# Substitutions in a minibinder for a PucR family regulator

A phenylalanine stands out from one helix of the target, a PucR family transcriptional regulator from Thermomonosporaceae. The site around it includes other hydrophobic side chains, several arginines and glutamates, and a loop with two adjacent prolines. The sequence used may represent a single domain.

Target: MQPELDQFLADRIDEITAEVTGEIAARVPVYAHLRATEILNVVRDALAVYAGACEASAVLPVFRALGAGEACAGQDVRHLESALRTGARVLVRRTASAAARLYPPTAEYITVMETAFIAEGELVGAAVDGHRRAMRPAVASRLSSLLSGN

Starting minibinder: MKLNYGGLLKDEKSKKLFEKMKKILKEKGLSEEEADGGIRLAAIVFSHQYPDEEFESDEEEAEAFLSLVSELYSDYKGEEFNFLN

Co-folded model of the target and the binder:
């Protein structure tokens, strides 16, 4: 029920994505060369969930795939989680600022922000879970191969 | 829910800070509801931004919180304001 918030954030997607990219690169050294084009769609999906335009469940597969991709690239899950938390901090602050410009600071506004914080936890959790699952299949495959003997 | 007003709201020092901030915001034209809601929103955002952060002092924590409230107020009114100036 926040179509104005969704549109406000979408109109600023390039600026917001650049800020997320810059913060991650500055705070998480292994991502120092991160480019905005690499995360634009992930940022767009996250903001749509924060604004209530999309249910978190609809984008969890995207975040699981992000995590799995980082696992396959050899990225430590702790660096990935640090990057995701850094980006989420930017997105939550941008969402809070946008909501402040659009709505008086009443119960509805507070509810919007609580929804965004819950969504953040779900999205970060999905990416971490996707990373962990990608590591598990490699171990299970190796064990299965050893037990089967060819 | 990870929303915790308790560290900022239950402490007598924090309650006094909240009342001072609310008074200042109302002097700048906010209603009681707007001032109270704005500070509560900032507390929610602050708790989420620093869920496990340990500040070196209560003063450092208060400064960070006042900065956040100032930022959200500035967004709401479209004017720059800072409690720390």
């Amino acid at each position: 029920m926040q179509p104005e918030l969704d549109q406000f954030l979408a109109d600023r997607i390039d600026e917001i994505t650049a800020e997320v990219t810059g913060e991650i690169a500055a705070r998480v050294p292994v991502y120092a060369h991160l480019r905005a084009t690499e995360i634009l769609n992930v940022v767009r999906d996250a903001l749509a969930v924060y604004a209530g335009a999309c249910e978190a469940s609809a984008v969890l597969p995207v975040f699981r795939a992000l995590g799995a991709g980082e696992a396959c690239a050899g990225q430590d899950v702790r660096h990935l989680e640090s990057a995701l938390r850094t980006g989420a901090r930017v997105l939550v602050r941008r969402t809070a600022s946008a909501a402040a410009r659009l709505y008086p600071p009443t119960a509805e506004y507070i509810t919007v922000m609580e929804t965004a914080f819950i969504a953040e936890g779900e999205l970060v959790g999905a990416a971490v879970d996707g990373h962990r699952r990608a590591m598990r299949p490699a171990v299970a495959s190796r064990l299965s191969s050893l037990l089967s003997g060819n | 829910m990870k929303l915790n007003y308790g560290g900022l709201l239950k402490d007598e020092k924090s309650k006094k800070l909240f009342e001072k901030m609310k008074k200042i915001l109302k002097e700048k034209g906010l209603s009681e509801e707007e001032a109270d809601g704005g500070i509560r929103l900032a507390a929610i955002v602050f708790s989420h931004q620093y869920p496990d952060e340990e500040f070196e002092s209560d003063e450092e924590e208060a400064e960070a919180f006042l900065s956040l409230v100032s930022e959200l107020y500035s967004d709401y009114k479209g004017e720059e304001f800072n409690f720390l100036n």

All structures, and all verdicts on whether binding rose, fell or held, were computed rather than measured.

The 85-residue binder initially met the target mainly through its second and third helices. Each mutant was made from the best design so far, called the parent, and compared with it.

## 1. D75L

Against the parent, the D75L mutant won on predicted affinity. In binder helix 3, D75 had formed a hydrogen bond with target S97 and a salt bridge with R101. Leucine gave up both, but still lay against those residues and also reached A100, while binder L72 eased away from target A96. Nonpolar contact here was apparently worth more than the polar pairings, perhaps because aspartate is costly to strip of water. This mutant became the parent.

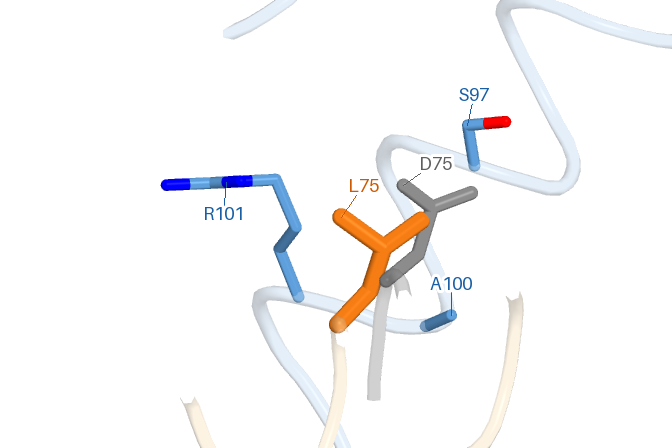
D75L beside target S97, A100 and R101, with the old side chain gray, the new one orange and target residues blue. Here and below, any dashes link polar atoms that lie close in one sampled model; a bond that most other predictions lack is treated as absent in the text.

## 2. L68K and E71Q

The modelled interaction between the target and the L68K/E71Q mutant suffered badly. In the parent's helix 3, L68 grazed target R93 and E71 formed a salt bridge with it. The mutant could not be placed reliably, so its contacts were unknown. Removing an acid and adding a lysine beside an arginine plausibly turned attraction into repulsion. The parent was kept.

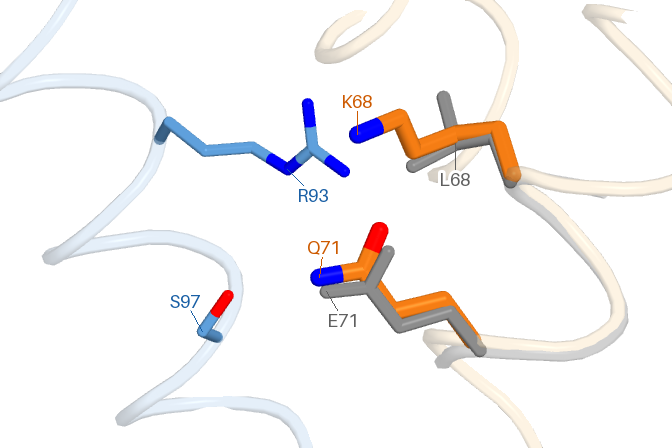
L68K and E71Q laid onto the parent's pose, with target R93 and S97.

## 3. H48Y

H48Y was predicted to leave the binder holding the target far less tightly. H48, in helix 2, had touched target R89, V92, F117 and E120, with a hydrogen bond to E120. Tyrosine retained only V92 and F117. Elsewhere, binder L3 lost target F117 and binder L75 lost A100. The longer side chain probably could not fit while placing its hydroxyl where E120 could use it. The substitution was dropped.

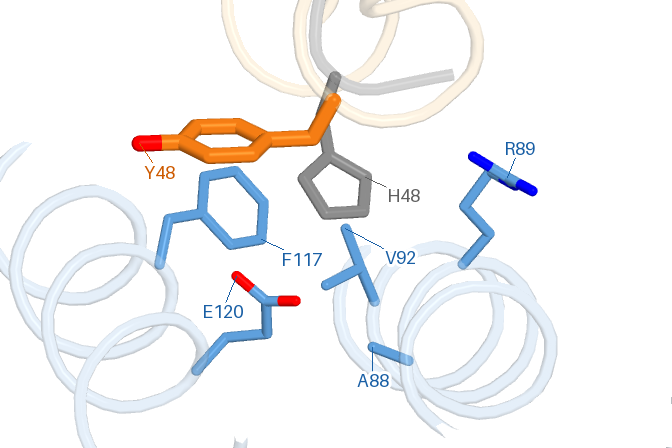
H48Y among target A88, R89, V92, F117 and E120.

## 4. L3V and H48N

The L3V/H48N mutant lost to the parent on computed affinity. In the binder's N-terminal loop, valine touched target E114 and F117 just as leucine had. N48 preserved the hydrogen bond to target E120 and the contacts with V92 and F117, but no longer reached R89. Binder I44 gained target E114. Both new side chains were smaller and may have fitted more loosely, but their effects could not be separated. Neither was carried into the next mutant.

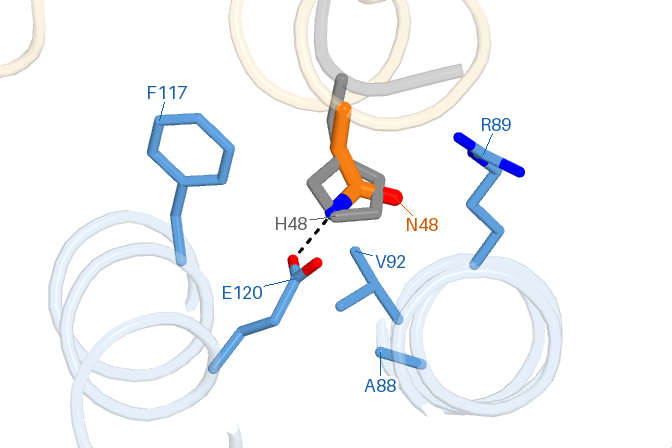
H48N with target A88, R89, V92, F117 and E120.

## 5. G38L and L72F

The predicted interaction with the target benefited in the G38L/L72F mutant. G38 in helix 2 had only brushed target P105, and L72 in helix 3 had been marginal against A96 and A100. Leucine now rested on the proline, and phenylalanine covered both alanines, whose small side chains leave room for a ring. Binder I44 and L68 gained target E114 and R93 respectively, while binder L3 and Q49 lost those same partners. Filling gaps with nonpolar bulk probably helped, though the credit belonged to the pair. This became the parent.

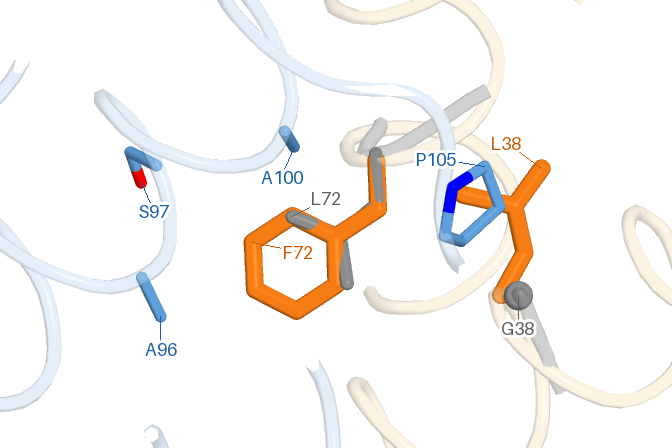
G38L and L72F with target A96, S97, A100 and P105.

## 6. L38F and Y76W

In the model, L38F and Y76W left the binder gripping the target much less tightly. F38 touched target P105 as leucine had. Y76, in helix 3, had lain along target Y103, P104 and P105; tryptophan kept the prolines but exchanged Y103 for A100, which binder L75 then lost. Two enlarged side chains may have crowded the proline loop. Both were discarded.

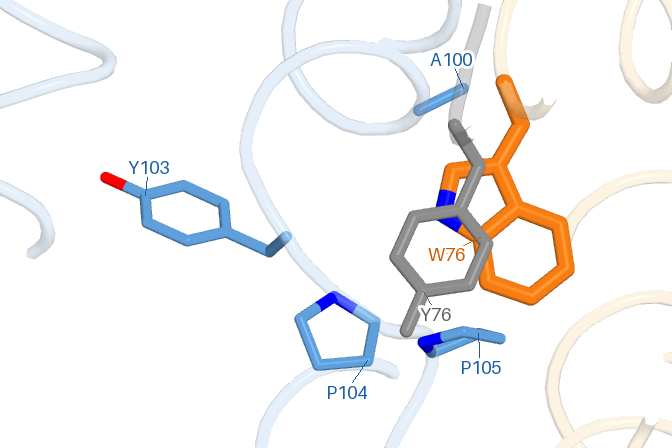
Y76W beside target A100, Y103, P104 and P105.

## 7. L41A and L75F

Against the parent, the L41A/L75F mutant lost heavily on predicted affinity. L41, in helix 2, had sat against target I110 and M113, whereas alanine touched only Y109. F75 kept leucine's partners, target S97, A100 and R101. Binder I44 lost target E114, and binder L68 lost R93. A hollow left over the target's hydrophobic patch was the likeliest cause, although the phenylalanine may have contributed. The parent stood.

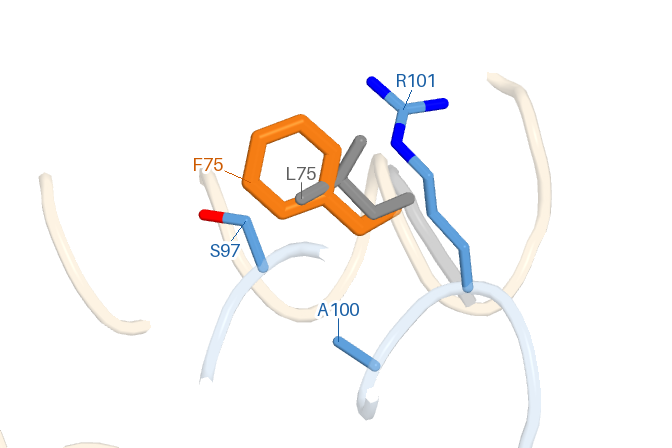
L75F against target S97, A100 and R101.

## 8. L38F and L75R

The computed interaction between the target and the L38F/L75R mutant suffered greatly. F38 reached target A100 as well as P105. R75 abandoned leucine's contacts with target S97, A100 and R101 and put its positive charge near R94. Neighboring contacts rearranged, with binder F72 losing target A100 and binder Y76 trading Y103 for it. Repulsion was a reasonable explanation, but L38F had now appeared in two much weaker predictions and was also suspect. Neither was retained.

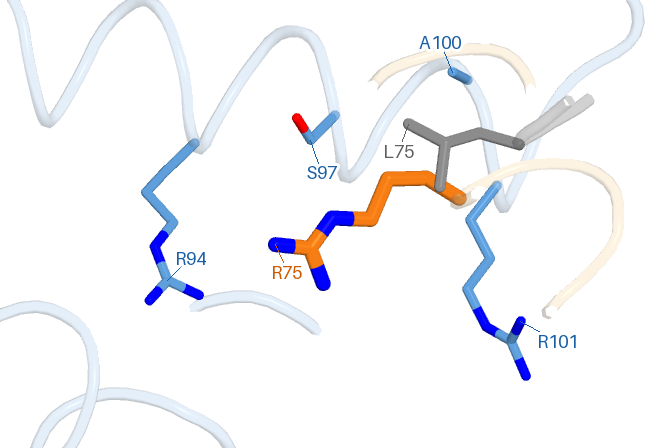
L75R with target R94, S97, A100 and R101.

## 9. I44F and L75F

Together, I44F and L75F were expected to loosen the binder's hold on the target. I44, in helix 2, had touched target E114 and F117. Phenylalanine gave up E114 and spread across V92, M113, A116 and F117, while F75 kept leucine's partners. The pose shifted: binder Y76 gained a backbone hydrogen bond with target A100, but binder L41 slid from I110 to Y109 and H48 lost its close fit against E120. The added bulk seemed to displace useful contacts. The parent was unchanged.

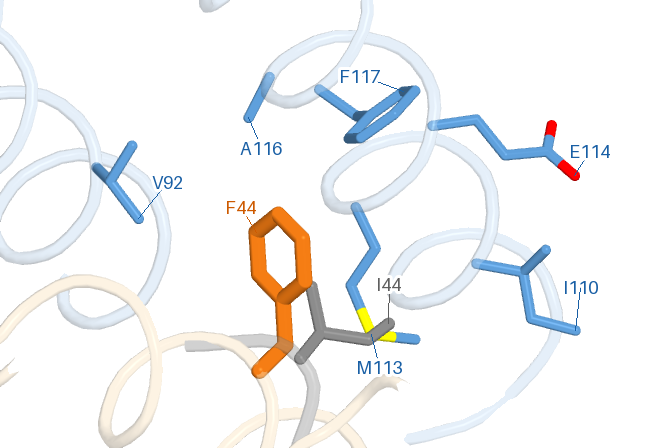
I44F among target V92, I110, M113, E114, A116 and F117.

## 10. G37K and Y76A

The G37K/Y76A mutant lost to the parent by a wide margin in modelled affinity. G37, in helix 2, had skimmed target P105 and I110; lysine extended over P105, T106 and A107. A76 surrendered tyrosine's contacts with target Y103, P104 and P105 and scarcely reached A100. Binder L41, I44 and L68 also lost partners. Aromatic rings stack well on prolines, so removing this one was probably costly, though lysine may also have disturbed the fit. Both were set aside.

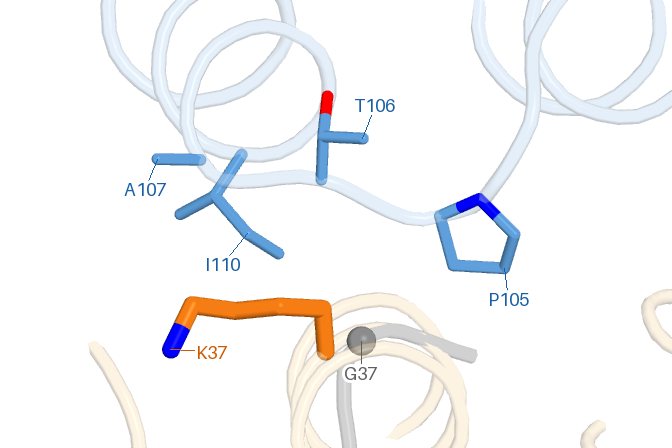
G37K beside target P105, T106, A107 and I110.

## 11. E34W and Y76L

The predicted interaction with the target suffered severely in the E34W/Y76L mutant. In the parent, E34 of helix 2 touched target P105, and Y76 lined the same loop. No dependable pose emerged for the mutant, so new contacts could not explain the result. Every replacement of Y76 had now accompanied a large predicted loss, though always alongside another substitution. The parent remained.

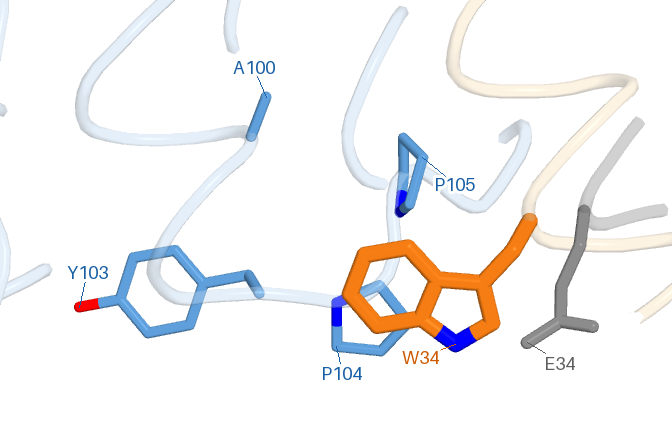
E34W with target A100, Y103, P104 and P105.

## 12. Q49M and E71R

Q49M and E71R were computed to leave the binder much more weakly attached. Q49, in helix 2, had lain against target R89 and hydrogen-bonded to its backbone. Methionine cannot make that bond and touched R93 instead. E71R replaced the salt bridge to target R93 with a close approach of like charges. Binder L68 lost R93, and L75 lost target A100. As in mutant 2, the result suggested that this arginine favors an acidic partner, although the lost hydrogen bond could also have mattered. Neither was kept.

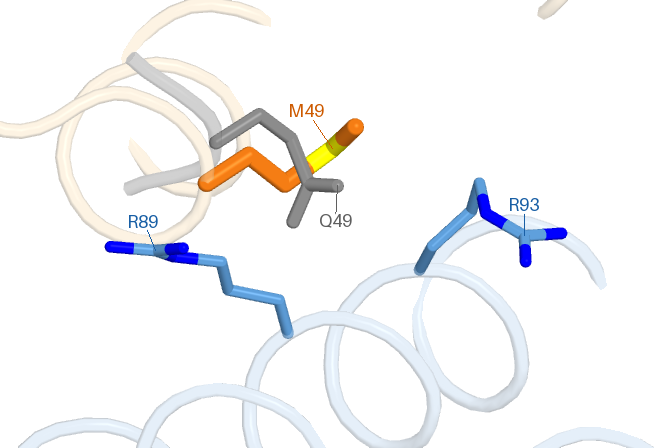
Q49M next to target R89 and R93.

## 13. Y5R and H48N

Against the parent, the Y5R/H48N mutant won on predicted affinity. Y5, in the N-terminal loop, had hydrogen-bonded to target E114, whereas arginine found no lasting partner. N48 let go of target A88 and F117 but held R89, V92 and the hydrogen bond to E120. Next door, binder Q49 gained contact and a hydrogen bond with target R93, while binder L75 lost A100.

That new bond may have helped, and arginine might have added a diffuse attraction to nearby target acids. However, H48N had accompanied a predicted loss in mutant 4, with a different companion and parent, so asparagine alone could not be credited. This mutant became the parent.

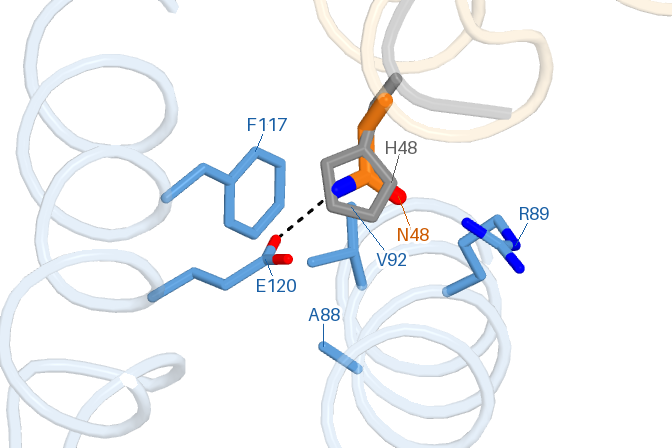
H48N surrounded by target A88, R89, V92, F117 and E120.

## 14. L38G and L75D

The modelled interaction between the target and the L38G/L75D mutant suffered sharply. Both substitutions restored starting residues. Glycine left target P105 nearly uncovered, and aspartate hydrogen-bonded to S97 and touched R101 without recovering its salt bridge. Binder F72 lost target A100, and binder E33 lost a hydrogen bond to the backbone of A107. This agreed with mutants 1 and 5, suggesting that nonpolar cover suited this end of the site. The leucines stayed.

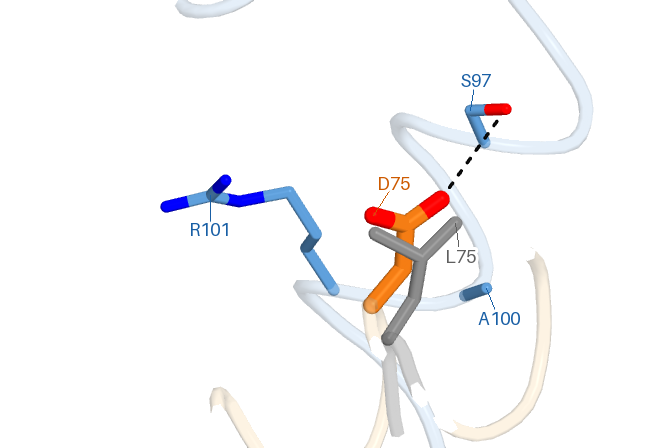
L75D with target S97, A100 and R101.

## 15. L38V and L68F

By prediction, L38V and L68F left the binder holding the target far less firmly. V38 still touched target P105, F68 still touched R93, and binder L75 regained A100. These contacts did not explain the loss. Valine's poorer fit to helical geometry or the ring's bulk might have been responsible. Both were dropped.

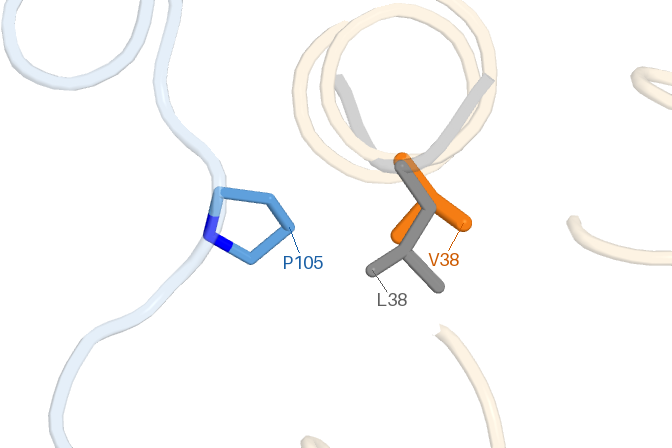
L38V beside target P105.

## 16. E19K and P51K

The E19K/P51K mutant roughly tied with the parent on computed affinity. Position 19, in helix 1, had no consistent target contact with either side chain. P51, in a binder loop, had just grazed target R89; lysine formed a salt bridge with E120 but also approached target R85. Binder R40 gained a hydrogen bond to target T111 and a salt bridge with E114, and binder L75 regained A100. Repulsion and the cost of shedding water may have offset these gains. The parent was retained.

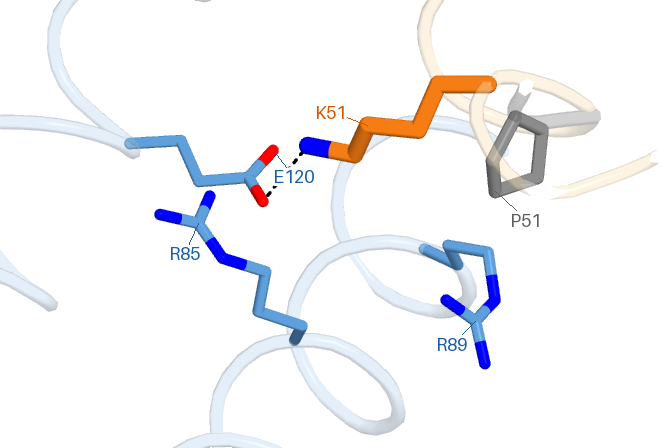
P51K with target R85, R89 and E120.

## The resulting design

Mutant 13 was the best overall, carrying Y5R, G38L, H48N, L72F and D75L. Its predicted binding was far better than the starting design's, and its interface was modelled with confidence.

Final sequence: MKLNRGGLLKDEKSKKLFEKMKKILKEKGLSEEEADGLIRLAAIVFSNQYPDEEFESDEEEAEAFLSLVSEFYSLYKGEEFNFLN

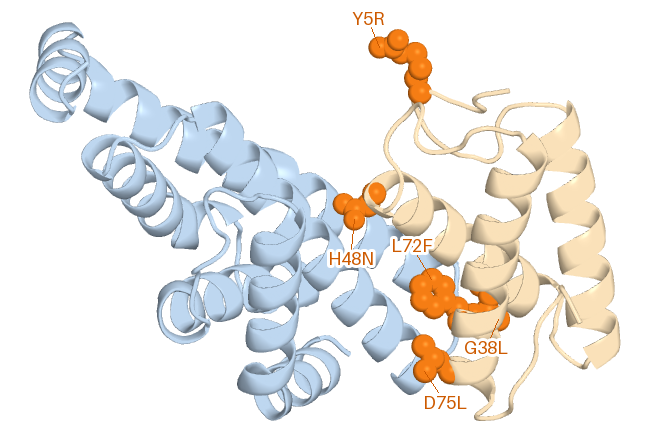
The final complex, with the target pale blue, the binder pale orange and side chains that differ from the start as orange spheres.

## What this target wants from a binder

The predictions favored well-fitted nonpolar side chains over much of the site: binder L41 on target I110 and M113, I44 on F117, F72 over A96 and A100, and L75 beside S97 and R101. At the target's proline loop they favored binder L38 against P105 and Y76 along Y103, P104 and P105. Only the preference for leucine over aspartate at 75 was isolated; the others rested on paired substitutions.

At the polar positions, the models favored a compact hydrogen-bond donor at binder 48, histidine or asparagine, facing target E120, as well as glutamine at 49 for the backbone of target R89 and glutamate at 71 for R93.

They argued against tyrosine at binder 48 and, less directly, against positive charge at 68, 71 or 75 near the target's arginines, shrinking L41, replacing Y76, or placing phenylalanine at 38, 44, 68 or 75. Extra bulk was favored where it appeared to fill a gap without displacing neighboring contacts.